The target is a SnoaL-like domain-containing protein from Pseudomonadota.

Target sequence: MSDAVTDYDHLLRSNLNRVFNERDPAKREAAIAELFVETPVMFEPTDIVQGRDAISQVAGQLLQKFGADFAFVPIATAVGHHGLARLAWQAGPRGGPVAVTGADVAEIVDGRIARLWVLLDPPT

Starting nanobody binder, numbered sequentially along the chain: EVQLVESGGGLVQPGRSLTLSCAASGFTSPPDFMGWYRQAPGKQRELVAAINDKDTKYADSVKGRFTISRDNAKNSIYLQMNSLRPEDTALYYCAALSQEEFSLYWGQGTQVTVSS

Every structure and outcome below comes from computation, and none has been measured in the lab.

The binder's Asn52 touches target Pro97 and hydrogen-bonds to the Val98 backbone. Its Phe102 sits among target Leu62, Phe66, Phe72, Trp89, Val100 and Leu120, its Ser103 grazes target Lys65 and Phe66, and its Leu104 meets target Phe66 and Phe70. Does N52I/F102V/S103Y/L104F compromise binding?

Prediction: Yes, severely, and no reliable pose emerges. Isoleucine's side chain cannot hydrogen-bond, and valine may be too small for that hydrophobic cluster.

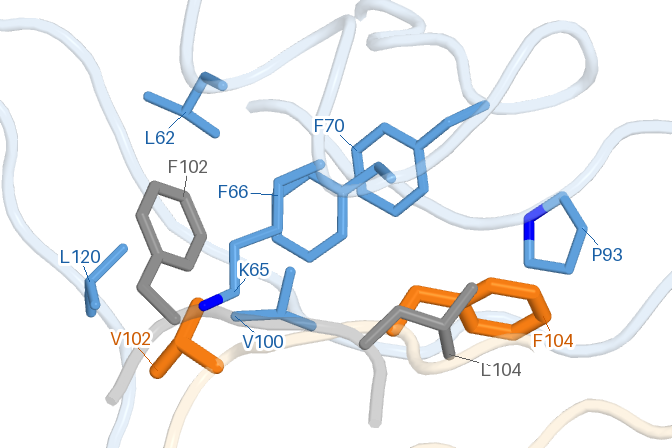
F102V and L104F near target Leu62, Phe66 and Phe70, with old side chains gray, new ones orange and target residues blue. Throughout, dashed lines are the polar contacts of just the one model drawn; the text counts only contacts that most of the models share.

What should S103V/L104W, which changes only the binder pair beside target Phe66, do to binding?

Prediction: Probably weaken it. The pose is uncertain, but tryptophan may be too bulky for leucine's place.

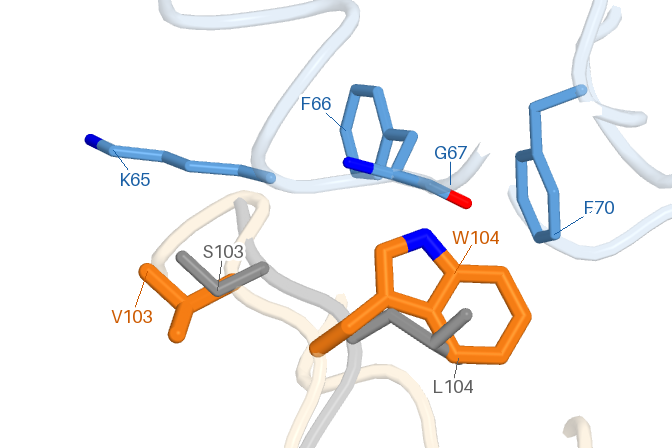
L104W and S103V, laid onto the earlier pose, near target Lys65, Phe66 and Phe70.

Binder Asp53 and Asp55 only brush target Thr124 and Pro97, respectively. Is D53G/D55S a better binder than the current lead?

Prediction: No, it binds worse, with no dependable placement. Such faint contacts don't explain the loss, though glycine might loosen the CDR2 loop.

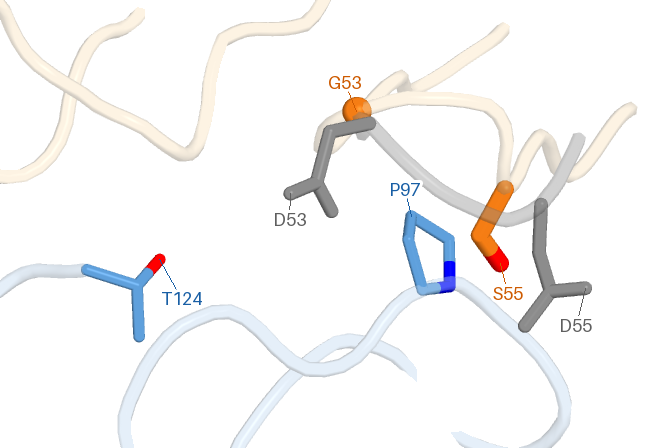
D55S and D53G with target Pro97 and Thr124.

Binder Lys57 lies along target Gly95, Gly96 and Pro97, the loop that binder Asn52 also holds. Does N52E/K57L/S103R/L104Q, which also alters the pair beside target Phe66, compromise recognition?

Prediction: Yes, badly. No trustworthy complex forms, perhaps because a backbone hydrogen bond is disturbed and polar glutamine faces aromatic rings.

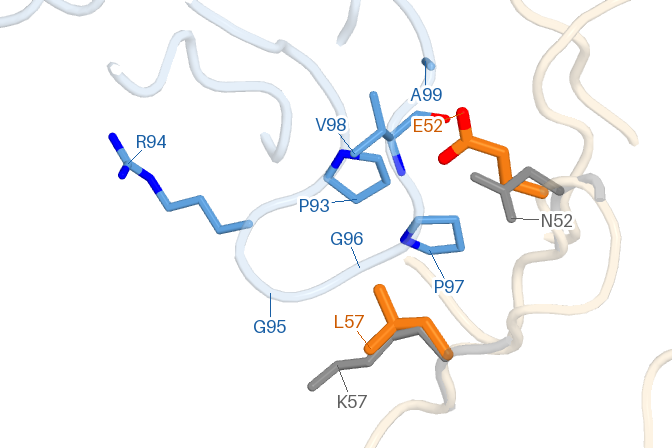
K57L and N52E, laid onto the earlier pose, along target residues Pro93 to Ala99.

Binder Ala50, like Lys57, rests against target Pro97. Does A50F/K57H hurt binding?

Prediction: Yes, greatly. The geometry is unresolved, but a phenyl ring may not fit where a methyl group did.

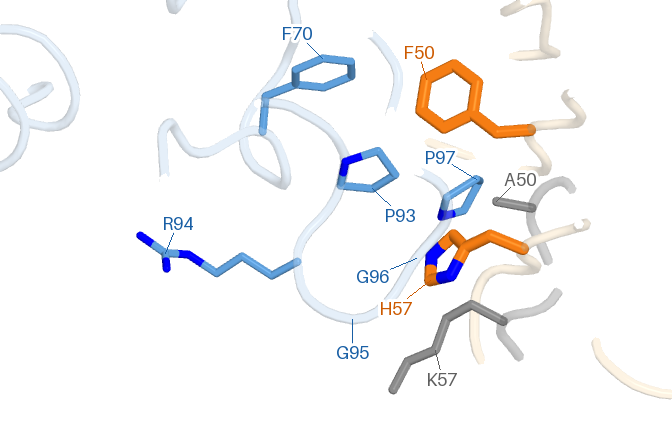
K57H and A50F near target Pro93, Gly96 and Pro97.

Binder Phe33 contacts target Phe70, Pro93, Pro97 and Ala99, while binder Gln99 touches target Val100 and hydrogen-bonds to the Asp121 backbone. What would you expect from F33L/Q99W?

Prediction: Probably much weaker binding, without a settled pose. Leucine may cover the prolines less well, and tryptophan may crowd its neighbors.

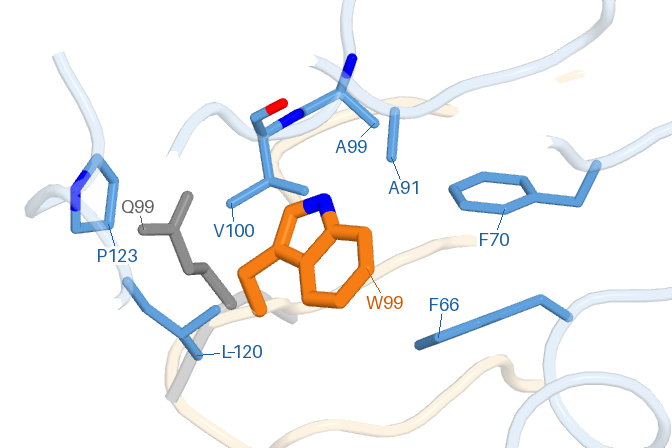
Q99W with target Val100, Leu120 and Pro123.

K57T/F102K changes the binder's contacts with both the target's Pro97 loop and its hydrophobic cluster. Does this variant beat the current lead?

Prediction: No, it binds far worse and cannot be placed reliably. Burying lysine's charge is a plausible cost.

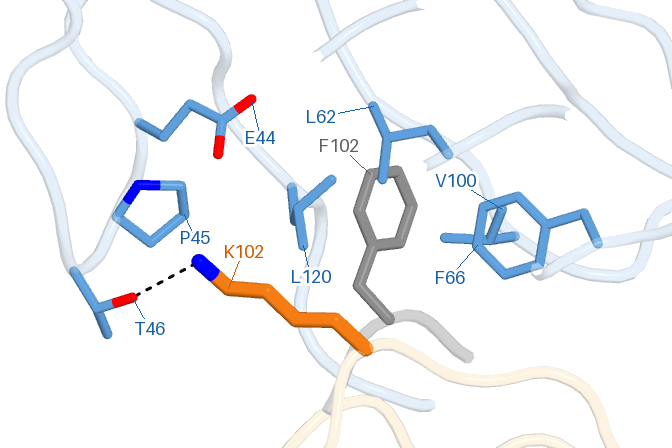
F102K with target Leu62, Phe66, Val100 and Leu120.

Q99R/F102D replaces the binder's link to target Asp121 and its ring in the cluster. Does recognition suffer?

Prediction: Yes, heavily, and the binding mode is unclear. The cluster seems to dislike either charge, although neither has been tried alone.

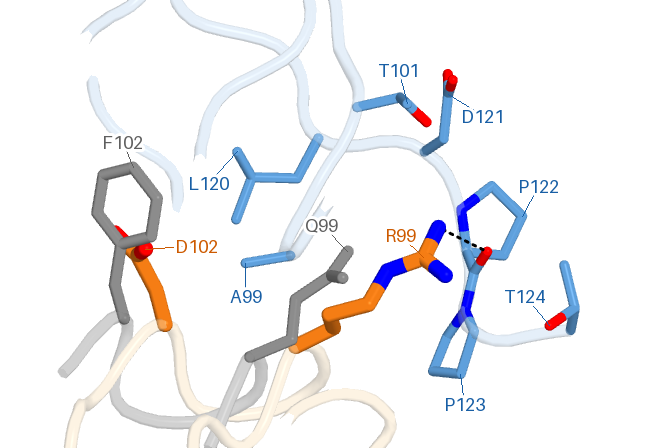
Q99R and F102D near target residues Leu120 to Thr124.

Binder Asp55 skims target Pro97, and binder Lys57 runs along the same loop. Does D55S/K57Y compromise binding?

Prediction: It doesn't; it strengthens it, and this variant becomes the current lead. Binder Tyr57 hydrogen-bonds to target Asp69 and lies against Pro93, Gly96 and Pro97, while binder Ser55 stays peripheral. Elsewhere, binder Tyr37 gains a hydrogen bond to the target's Phe66 backbone, binder Gln99 reaches target Pro123, and binder Phe33 loses target Phe70. Tyrosine plausibly helps by offering a flat ring to the prolines and a hydroxyl to the acid, though the two mutations aren't separated.

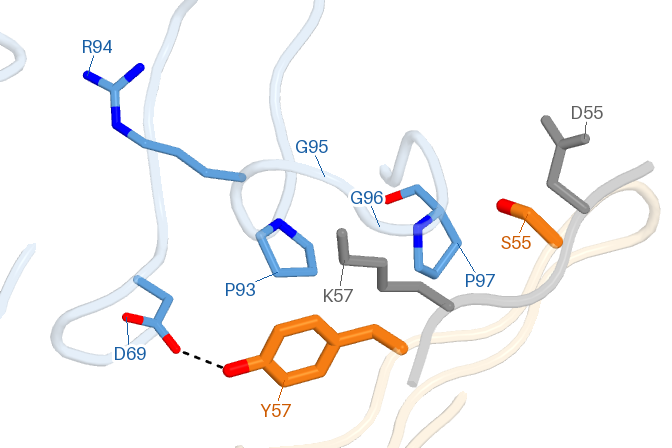
K57Y and D55S with target Asp69, Pro93 and Pro97.

Binder Asp32 and Ser98 make no lasting contact, and binder Glu100 grazes target Pro45 and Leu120. With binder Phe102 still in the cluster, what should D32K/S98D/E100S/F102M do to binding?

Prediction: Probably strengthen it, so all four mutations carry forward. Binder Lys32 hydrogen-bonds to target Thr124, while the binder's Asp98 and Ser100 add no contacts. Binder Met102 nestles against target Leu62, Phe66, Phe70, Phe72 and Val100, giving up Leu120. The new hydrogen bond may supply the gain, with flexible, nonpolar methionine standing in for the ring.

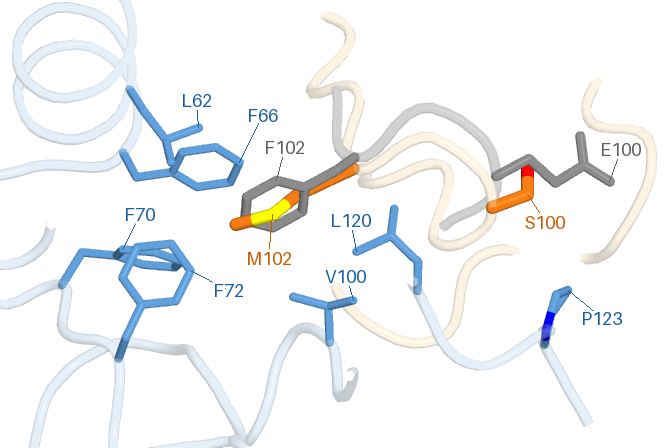
F102M and E100S with target Leu62, Phe66, Phe72 and Pro123.

Binder Ser29 has no steady partner, and binder Leu97 touches target Phe66 and Ala99. Is H29 in place of that serine, together with a shorter side chain at 97 (S29H/L97V), an improvement?

Prediction: Yes, it binds better and becomes the current lead. Binder His29 rests on target Pro123, while binder Val97 keeps target Phe66 but loses Ala99. The added ring-to-proline contact may explain the improvement.

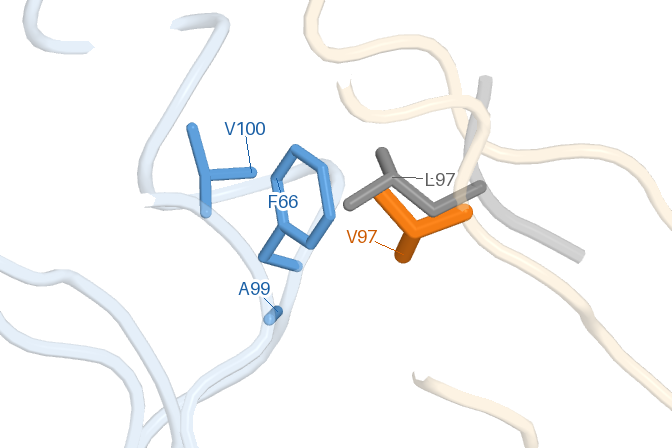
L97V with target Phe66, Ala99 and Val100.

Binder Asp53 now has no stable contact, and binder Glu101 leans on target Thr46. Does D53G/E101R compromise recognition?

Prediction: No, it is about the same, and the current lead stays. Binder Arg101 still touches target Thr46, suggesting that charge matters little there. Other contacts shuffle, with binder Met102 trading target Phe70 for Trp89.

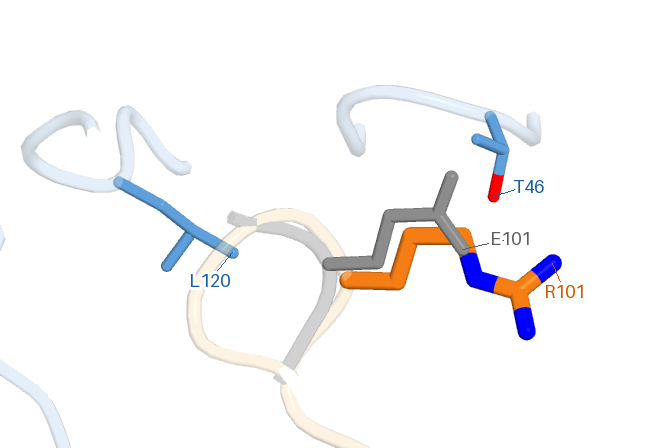
E101R with target Thr46 and Leu120.

Binder His29 meets target Pro123, and binder Leu104 now lies against target Lys65 and Phe66. Does H29T/L104Q hurt binding?

Prediction: Yes, sharply. Binder Thr29 keeps target Pro123, but binder Gln104 retains only target Phe66. Binder Glu101 loses target Thr46, and binder Met102 swaps target Phe70 for Trp89 and Leu120. A polar amide may suit this helix less well than leucine, though losing the histidine ring could also matter.

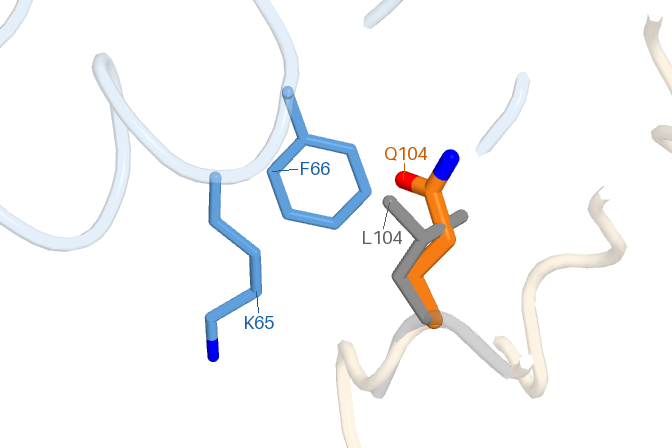
L104Q with target Lys65 and Phe66.

Binder Ser55 brushes target Gly96 and Pro97, and binder Ser100 now touches target Pro123. What, if anything, should S55T/S100T do to binding?

Prediction: Probably nothing, so neither mutation is kept. Binder Thr55 sits more snugly on the loop and binder Thr100 keeps target Pro123, but the extra methyl groups seem to add little.

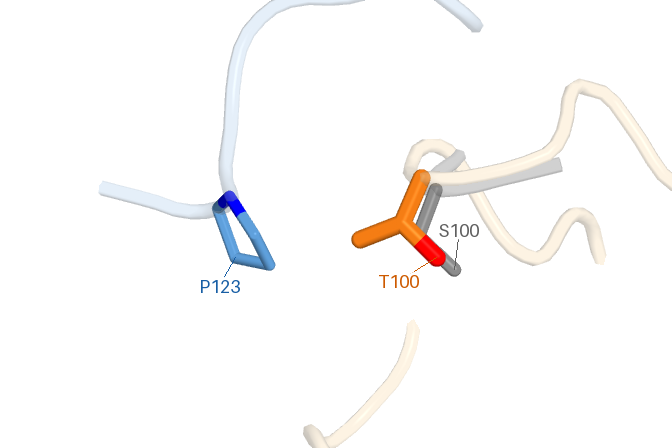
S100T with target Pro123.

Binder Ala50 now only grazes target Pro97, while binder Asn52 still bonds to the target's Val98 backbone. Is A50F/N52L better than the current lead?

Prediction: No, it binds far worse and finds no convincing pose. Leucine cannot supply that hydrogen bond, and phenylalanine may again crowd the loop.

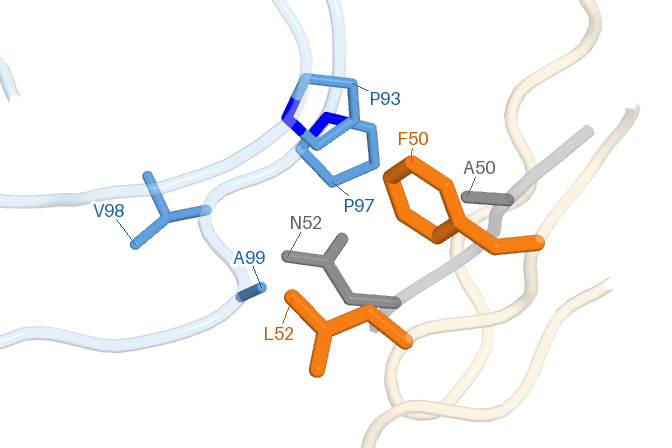
N52L and A50F with target Pro93, Pro97, Val98 and Ala99.

Binder Lys32 bonds to target Thr124, while the binder's Phe33, Ala50 and Ser55 border target Pro97. Does K32Y/F33L/A50K/S55D compromise recognition?

Prediction: Yes, drastically, leaving the new contacts unknown. Losing the phenyl ring and forcing a long, charged side chain into alanine's space are both possible causes.

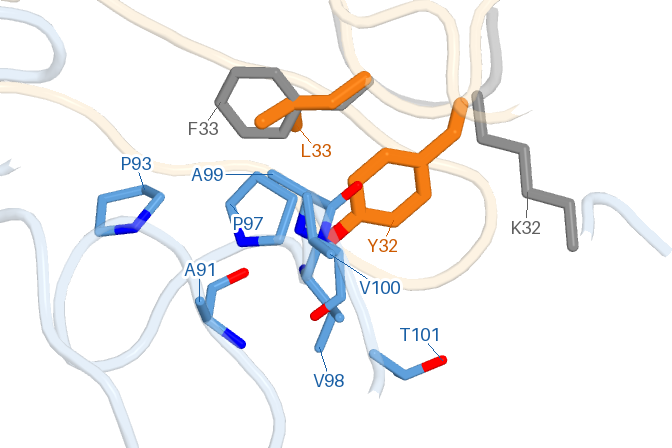
F33L and K32Y, laid onto the earlier pose, near target Pro93, Pro97 and Ala99.

F33L/A50R/Y57H/L104I changes three binder residues around target Pro97, including the partner of target Asp69, plus the leucine on target Phe66. Does it impair binding?

Prediction: Yes, by a wide margin, and no clear pose results. Smaller side chains may cover the prolines poorly, and arginine may lack room.

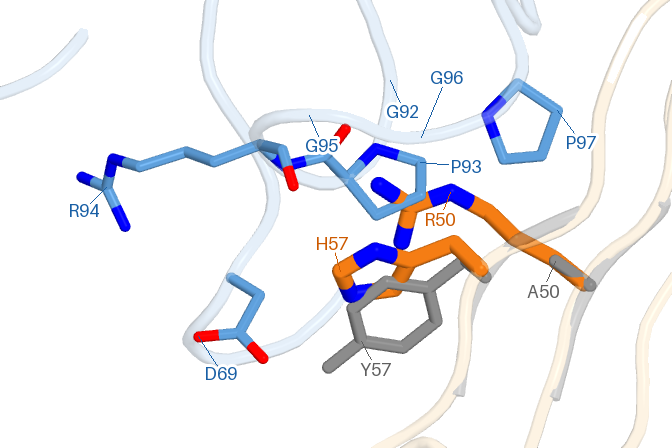
Y57H and A50R, laid onto the earlier pose, near target Asp69, Pro93 and Pro97.

The best design carries S29H/D32K/D55S/K57Y/L97V/S98D/E100S/F102M. It is predicted to bind far better than the start, with a confidently modelled interface.

Final sequence: EVQLVESGGGLVQPGRSLTLSCAASGFTHPPKFMGWYRQAPGKQRELVAAINDKSTYYADSVKGRFTISRDNAKNSIYLQMNSLRPEDTALYYCAAVDQSEMSLYWGQGTQVTVSS

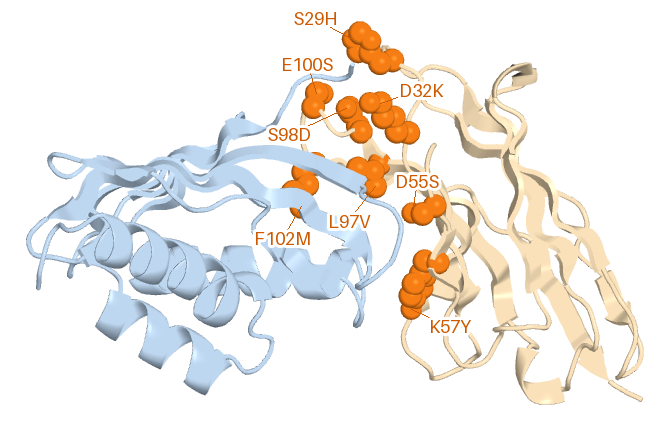
The final complex, with the target pale blue, the binder pale orange and the changed side chains as orange spheres.

The predictions favor a sizable nonpolar side chain, methionine or phenylalanine, at binder position 102, facing target Leu62, Phe66, Phe70, Phe72 and Val100. The binder's Leu104, Val97 and Tyr37 complete the grip on target Phe66. Against target Pro93 and Pro97, they favor the binder's aromatic Phe33 and Tyr57 with a small Ala50 alongside, secured by hydrogen bonds from binder Tyr57 to target Asp69 and from binder Asn52 to the target's Val98 backbone. The binder's His29, Lys32 and Gln99 extend the interface to target Pro123 and Thr124.

Binder positions 55, 100 and 101 appear to tolerate some change. The predictions argue against charge or a small side chain at 102, bulk at 50, and replacing the binder's Phe33, Asn52, Gln99 or Leu104. Because every variant combines mutations, each of these preferences remains an inference.